# Side-chain changes in an antibody Fv designed against MbtH

The target is the MbtH protein from Sphingomonadales.

Target sequence: MPDSITITKAPIGGRYVVTFEPRSISWPSLEFRAHGEAMRCAEARRQVHGWPIEDKTGEGRTNG

Starting Fv, numbered sequentially along each chain: VH: QVQLVESGGGLVQPGRSLRLSCAASGFTFSNFIMHWVRQVPGKGLEWVSGISPSGGTTVYADFVKGRFTIARDNAKNSLFLQMNSLRAEDTALYYCAKLIAYDPAIGKTEDVWGQGTTVTVSS VL: AIQMTQSPSSLSASVGDRVTITCRTSQTSSAILNWYQQKPGKAPKLLIYDTSILQSGVPSRFSGSGYGTDFTLTISSLQPEDFATYFCQQFDPLPSAFGQGTKVEIK

All structures and binding effects described here are computed predictions, not laboratory measurements.

## 1. Light-chain F91L/D92N

Light-chain F91L/D92N is predicted to bind much worse than the starting design, which is the first baseline. In that design these CDR-L3 residues lie against a target helix, F91 on V48 and D92 on A44. The mutant cannot be placed reliably on the target. Losing the aromatic surface, the negative charge or both could be responsible.

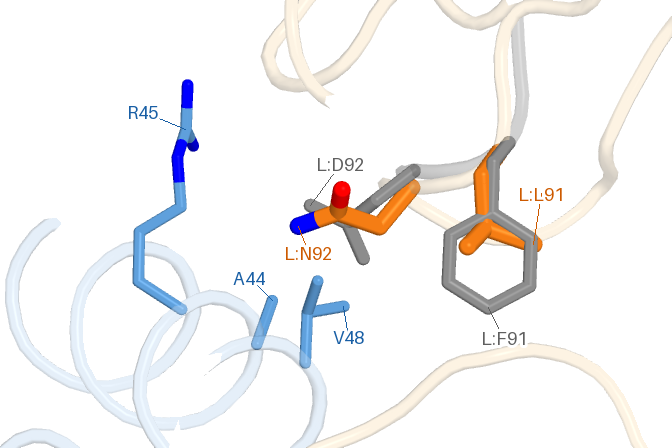
Light-chain F91L/D92N overlaid on the earlier pose near target A44, R45 and V48, with old side chains gray, new ones orange and target residues blue. Only one of the repeated predictions is pictured each time, with dashes for its possible hydrogen bonds; the text counts only contacts that most of the models share.

## 2. Heavy-chain Y102H with light-chain Y49N/F91L

With heavy-chain Y102H and light-chain Y49N/F91L, predicted binding is greatly reduced. In the baseline, Y102 of CDR-H3 forms main-chain hydrogen bonds with target Q47 and V48 and covers H49 and G50. Light-chain Y49, a framework residue, meets target V48 and H49, and F91 also touches V48. Shrinking these aromatic side chains together leaves no dependable model of the complex.

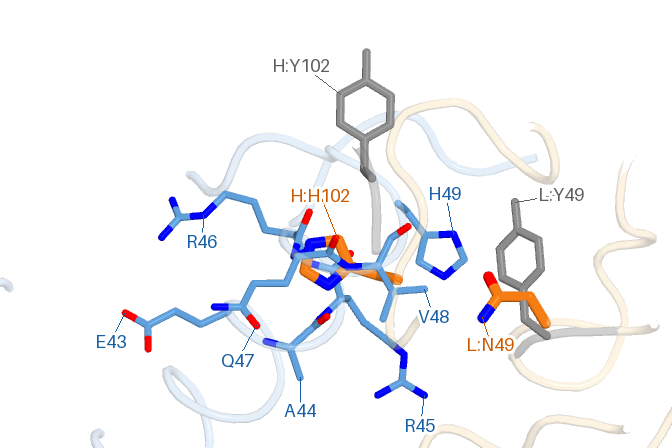
Heavy-chain Y102H and light-chain Y49N overlaid on the earlier pose, beside target residues E43 to H49.

## 3. Light-chain S29G/T51D/P95S

Light-chain S29G/T51D/P95S is favored by the calculation and becomes the baseline. These positions, in CDR-L1, L2 and L3 respectively, make no persistent target contact before or after. Elsewhere, the heavy-chain I100 backbone gains a hydrogen bond to target Q47, light-chain I32 reaches V48, and light-chain F91 reaches Q47. The bond from heavy-chain Y102 to V48 and the contact of light-chain D92 with A44 disappear. The loops may settle differently, but no single change can be credited.

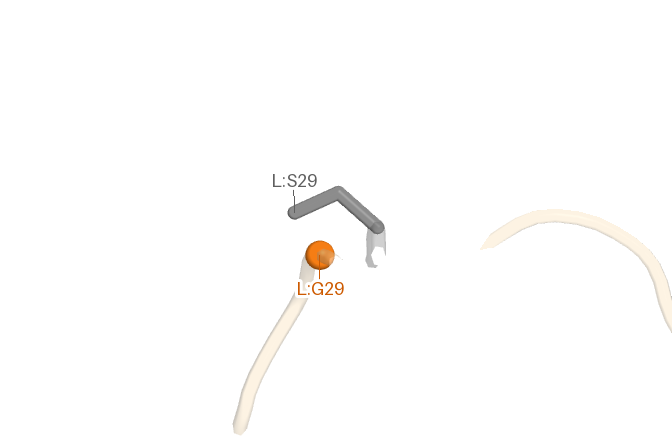
Light-chain S29G, with no target residue near enough to draw.

## 4. Heavy-chain I106T

Heavy-chain I106T leaves predicted binding essentially unchanged and is not kept. Neither residue at this CDR-H3 position engages the target consistently, which may explain why a smaller, polar side chain is tolerated. The backbone hydrogen bond from heavy-chain I100 to target Q47 is lost at no evident cost.

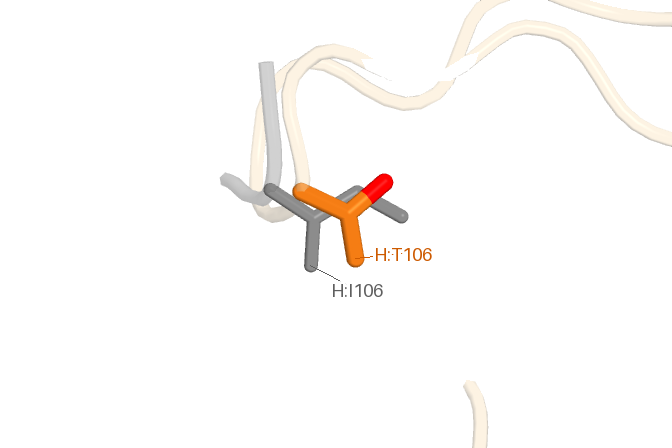
Heavy-chain I106T, with no target residue in drawing range.

## 5. Heavy-chain Y102N

For heavy-chain Y102N, predicted affinity decreases sharply. The baseline tyrosine bonds to target Q47 through the main chain and rests against H49 and G50, whereas the mutant has no well-defined binding position. Asparagine has the same backbone atoms, so the ring probably matters, covering the end of the helix and perhaps holding the loop in place.

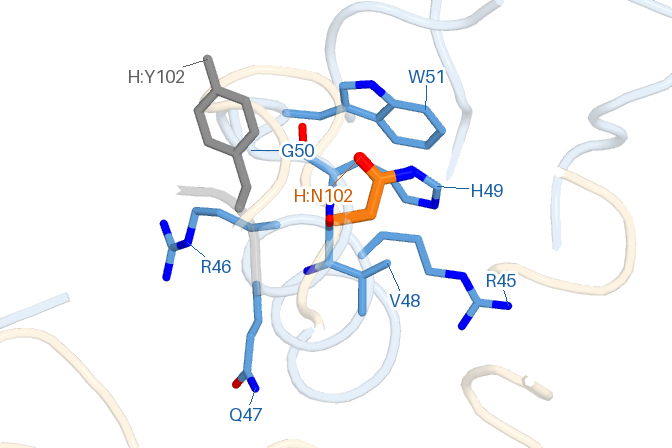
Heavy-chain Y102N overlaid on the earlier pose, beside target residues R45 to W51.

## 6. Light-chain A31F

Light-chain A31F is predicted to bind better and is carried forward. In CDR-L1, alanine only grazes target R45, while with phenylalanine the backbone at this position accepts a hydrogen bond from it. The ring has no clear target contact of its own, so it may act indirectly, by positioning the loop to meet the arginine.

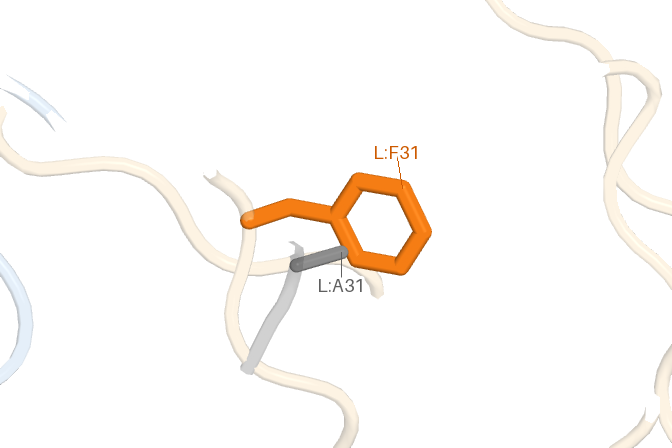
Light-chain A31F, with no target residue close enough to show.

## 7. Heavy-chain I100L

Heavy-chain I100L is disfavored by the calculation, and the baseline stands. Both side chains at this CDR-H3 position make nonpolar contact with target V48, so the contacts do not explain the difference. The β-branched shape of isoleucine may fit the valine more closely or restrain the loop better.

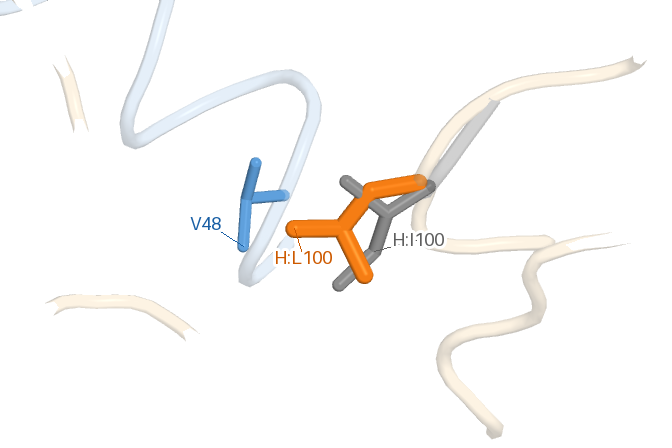
Heavy-chain I100L next to target V48.

## 8. Heavy-chain T109I with light-chain F31D

Combining heavy-chain T109I with light-chain F31D reduces predicted binding. T109, in CDR-H3, hydrogen-bonds to the backbone of target V48, and isoleucine offers only nonpolar contact there. Light-chain D31 loses the backbone bond to target R45 and scarcely reaches it, despite their opposite charges. Light-chain S30 also leaves target R40, while heavy-chain Y102 regains its bond to V48. Either change could account for the decrease.

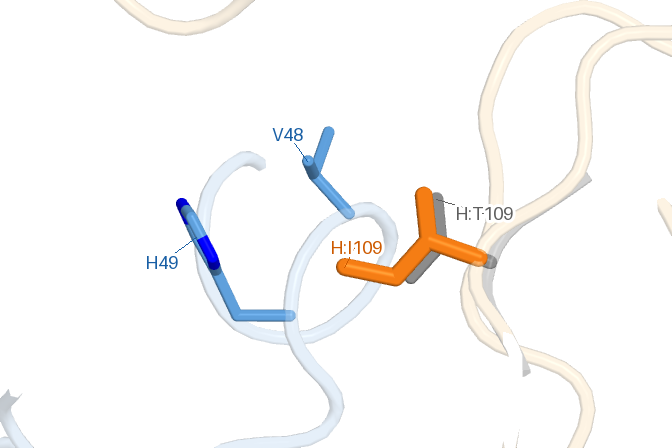
Heavy-chain T109I beside target V48 and H49.

## 9. Heavy-chain I33T with light-chain S96A

With heavy-chain I33T and light-chain S96A, predicted binding is improved, and this mutant becomes the baseline. Heavy-chain position 33, in CDR-H1, only brushes target Q47 in either form, and light-chain position 96 has no regular target contact. The gains appear nearby in CDR-L3: F91 meets target A44, while P93 meets R40 and forms a backbone hydrogen bond to Q47. The salt bridge from light-chain D50 to target R45 is lost. Closer seating of CDR-L3 may explain the benefit, though the two changes are not separated.

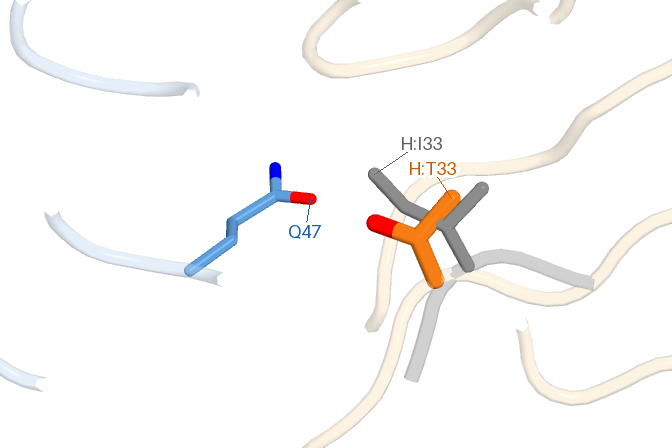
Heavy-chain I33T near target Q47.

## 10. Heavy-chain P53H/A101N with light-chain Y49N

Heavy-chain P53H/A101N with light-chain Y49N is strongly disfavored by the calculation. Heavy-chain position 53, in CDR-H2, still does not engage the target, and N101 in CDR-H3 makes fuller contact with target Q47 than alanine does. Light-chain N49, however, keeps little of the tyrosine's contact with target V48 and H49. The Fv shifts, and light-chain F91 and P93 lose contacts with target A44, R40 and E43. The missing ring is a plausible cause, although it is not isolated here.

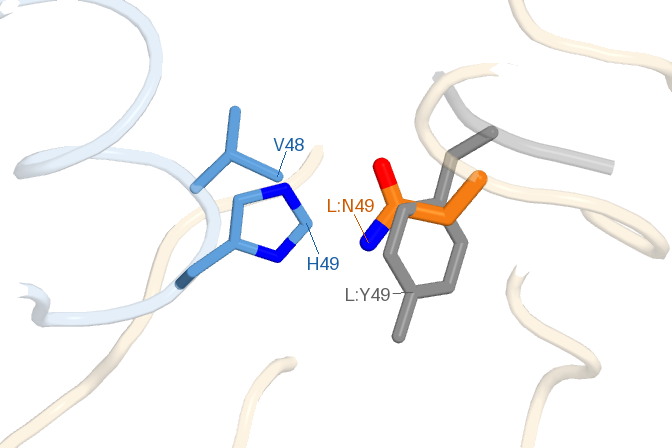
Light-chain Y49N beside target V48 and H49.

## 11. Heavy-chain S52N

Predicted binding is about the same with heavy-chain S52N, so the baseline is retained. Neither serine nor asparagine at this CDR-H2 position makes lasting contact with the target, consistent with a neutral exchange of small polar residues outside the main interface.

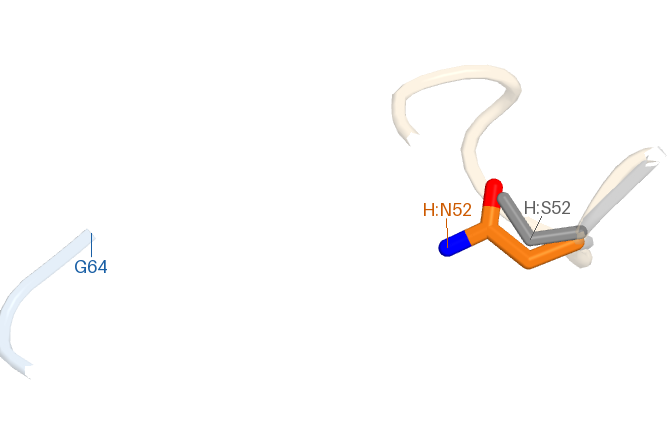
Heavy-chain S52N with target G64.

## 12. Heavy-chain T109D

Heavy-chain T109D is predicted to bind far worse. The threonine hydrogen bond to the backbone of target V48 gives way to a complex that cannot be modelled with confidence. A hydroxyl can donate to a carbonyl left exposed near the end of a helix. Charged aspartate cannot, and like the isoleucine in mutant 8 it probably leaves this need unmet, while also placing a charge beside a nonpolar valine.

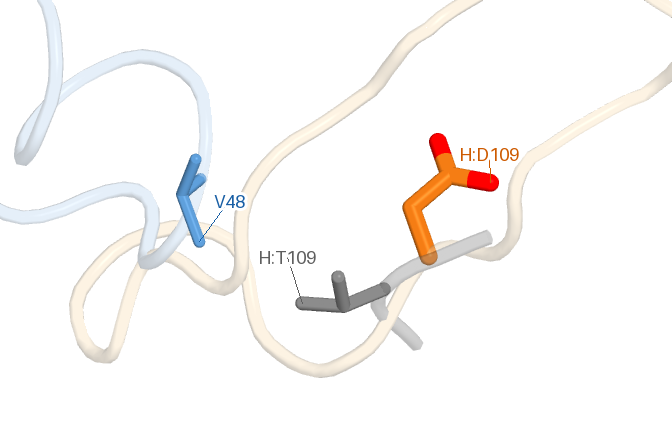
Heavy-chain T109D overlaid on the earlier pose near target V48.

## 13. Light-chain I32T/D50N/F91M

Light-chain I32T/D50N/F91M causes a large decrease in predicted affinity. In the baseline, I32 of CDR-L1 lies across target A44, R45 and V48, and F91 covers A44 and V48. D50 of CDR-L2 touches target W27 and hydrogen-bonds to H49. The mutant yields no reliable pose. It alters nonpolar surface and removes a charge at once, so the individual costs are unknown.

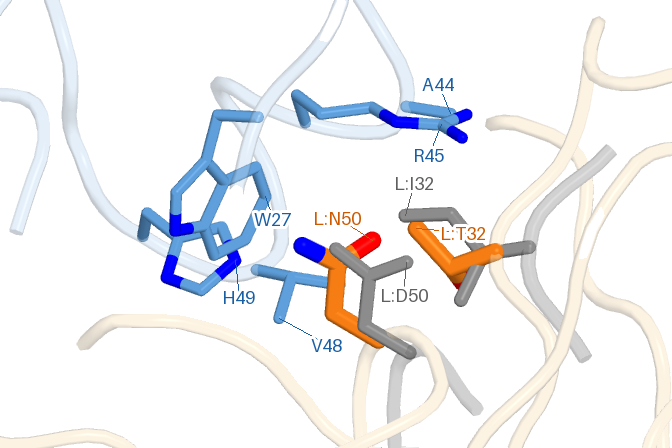
Light-chain I32T and D50N among target W27, A44, R45, V48 and H49.

## 14. Heavy-chain P53K with light-chain I32Q

For heavy-chain P53K with light-chain I32Q, predicted binding is much reduced. Heavy-chain position 53 again makes no sustained contact. Light-chain Q32 still touches target A44 and V48 and bonds to the A44 backbone, but loses R45. Heavy-chain T33 gains a hydrogen bond to target Q47, heavy-chain T109 leans on V48, and the light-chain D50 salt bridge returns. Meanwhile, light-chain S30, F91 and P93 lose interactions with target R40, A44 and Q47, respectively. A polar amide may suit this nonpolar patch poorly, though loss of the proline could also contribute.

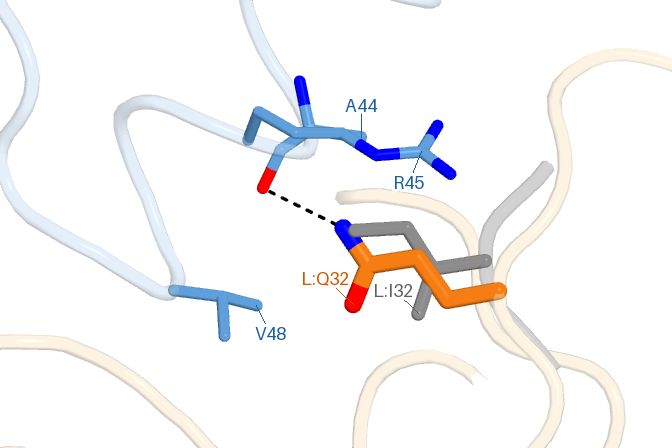
Light-chain I32Q against target A44, R45 and V48.

## 15. Heavy-chain L99I with light-chain F31A/A96S

The mutant carrying heavy-chain L99I and light-chain F31A/A96S is predicted to bind much worse. Both light-chain changes restore starting residues, and A31 loses the backbone hydrogen bond to target R45, in agreement with mutant 6. Heavy-chain position 99 and light-chain position 96 have no stable target contact in either form, so contacts say little about their share of the loss.

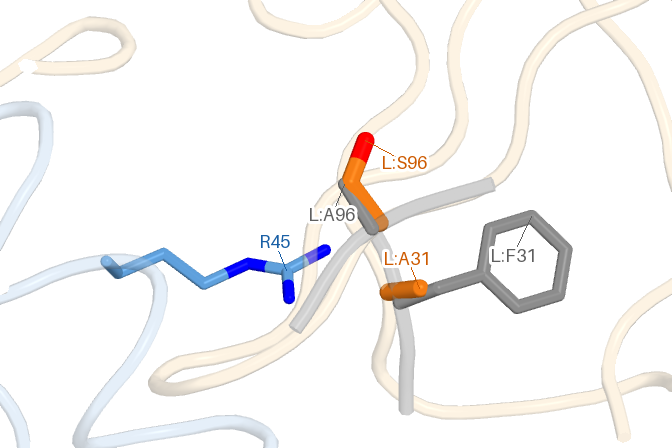
Light-chain F31A and A96S, shown with target R45.

## 16. Heavy-chain Y102F

Heavy-chain Y102F leaves predicted affinity about level, and tyrosine is kept. Phenylalanine preserves the main-chain hydrogen bonds with target Q47 and V48 and the contact with H49 and G50. Together with mutant 5, this suggests that the ring is important and its hydroxyl dispensable.

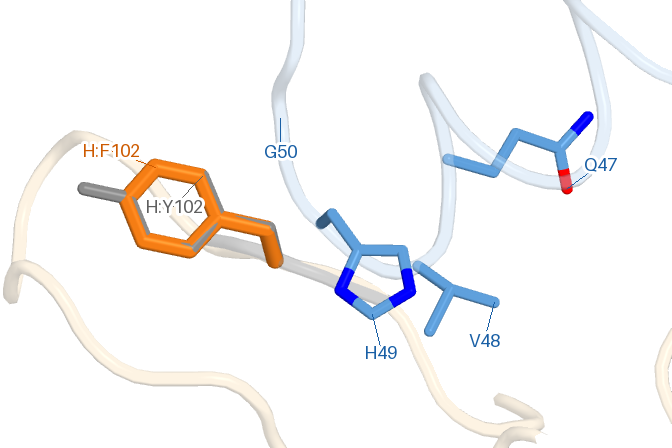
Heavy-chain Y102F alongside target Q47, V48, H49 and G50.

## 17. Heavy-chain T33Y/S54L/I100F

With heavy-chain T33Y/S54L/I100F, predicted affinity decreases greatly. Y33 makes fuller contact with target Q47, F100 still meets V48, and position 54 in CDR-H2 remains uninvolved. Light-chain D50 recovers its salt bridge and F91 trades target A44 for Q47, while P93 loses its R40 contact and Q47 hydrogen bond. The larger heavy-chain residues may crowd CDR-L3 out of position, but none is tested alone.

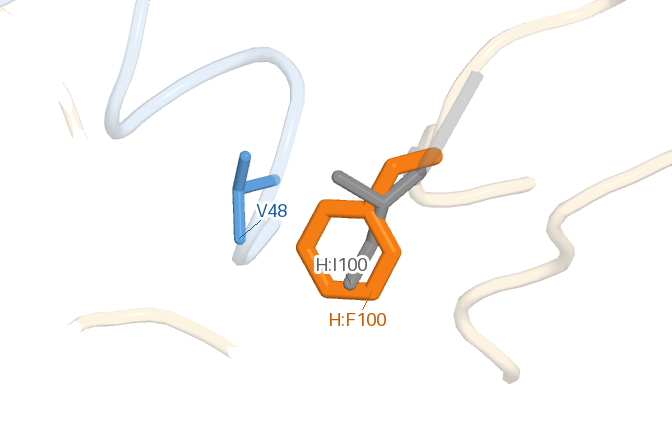
Heavy-chain I100F next to target V48.

## 18. Light-chain Y49I

Light-chain Y49I is strongly disfavored by the calculation and is not adopted. Isoleucine makes only marginal contact with target V48 and H49, where tyrosine lies against both. Light-chain F91 and P93 lose target A44 and R40, while light-chain I53 gains M1 and the D50 salt bridge reappears. As asparagine also withdraws from this site in mutant 10, the reach and flat face of the ring seem to matter more than hydrophobicity alone.

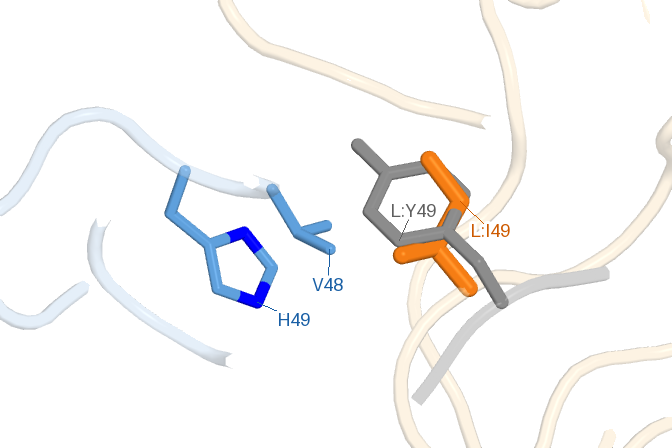
Light-chain Y49I beside target V48 and H49.

## Final design and what the predictions favor

The best design is mutant 9, which carries heavy-chain I33T and light-chain S29G/A31F/T51D/P95S/S96A. It is predicted to bind much better than the starting Fv, and its interface is modelled with confidence.

Final sequence: VH: QVQLVESGGGLVQPGRSLRLSCAASGFTFSNFTMHWVRQVPGKGLEWVSGISPSGGTTVYADFVKGRFTIARDNAKNSLFLQMNSLRAEDTALYYCAKLIAYDPAIGKTEDVWGQGTTVTVSS VL: AIQMTQSPSSLSASVGDRVTITCRTSQTGSFILNWYQQKPGKAPKLLIYDDSILQSGVPSRFSGSGYGTDFTLTISSLQPEDFATYFCQQFDPLSAAFGQGTKVEIK

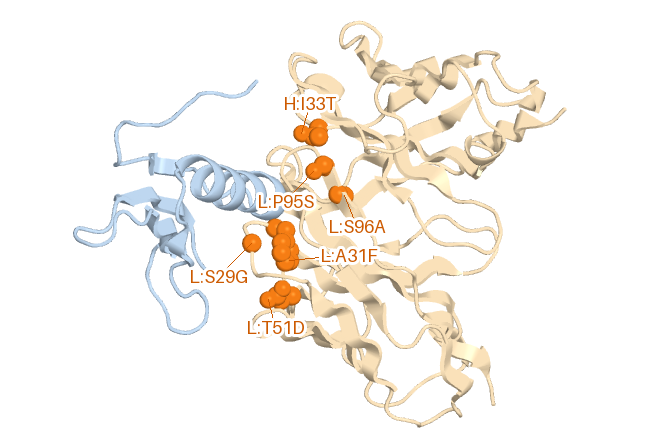
The final complex, with the target pale blue, the binder pale orange and side chains that differ from the start as orange spheres.

The predictions favor a binder that surrounds the target helix from R40 to H49, centered on V48. In the heavy chain, they favor isoleucine over leucine at 100, tyrosine or phenylalanine at 102 to cover H49 and G50, and threonine at 109 to bond to the V48 backbone.

In the light chain, they favor tyrosine at 49 against target V48 and H49, and phenylalanine at 31, where the backbone engages R45. Nonpolar I32 and F91 over target A44 and V48, and D50 bonded to H49, also appear worth keeping, although they are changed only in combinations. Light-chain S30 and P93 extend the interface toward target R40.

The calculations argue against replacing the heavy-chain 102 or light-chain 49 ring with a smaller side chain, placing aspartate at heavy-chain 109, or enlarging heavy-chain 33, 54 and 100 together. The salt bridge from light-chain D50 to target R45 is a poor guide, since it returns in several disfavored mutants. The predicted gains come from changes at the margins that leave the side chains around V48 intact and appear to seat the light-chain loops more closely along the helix.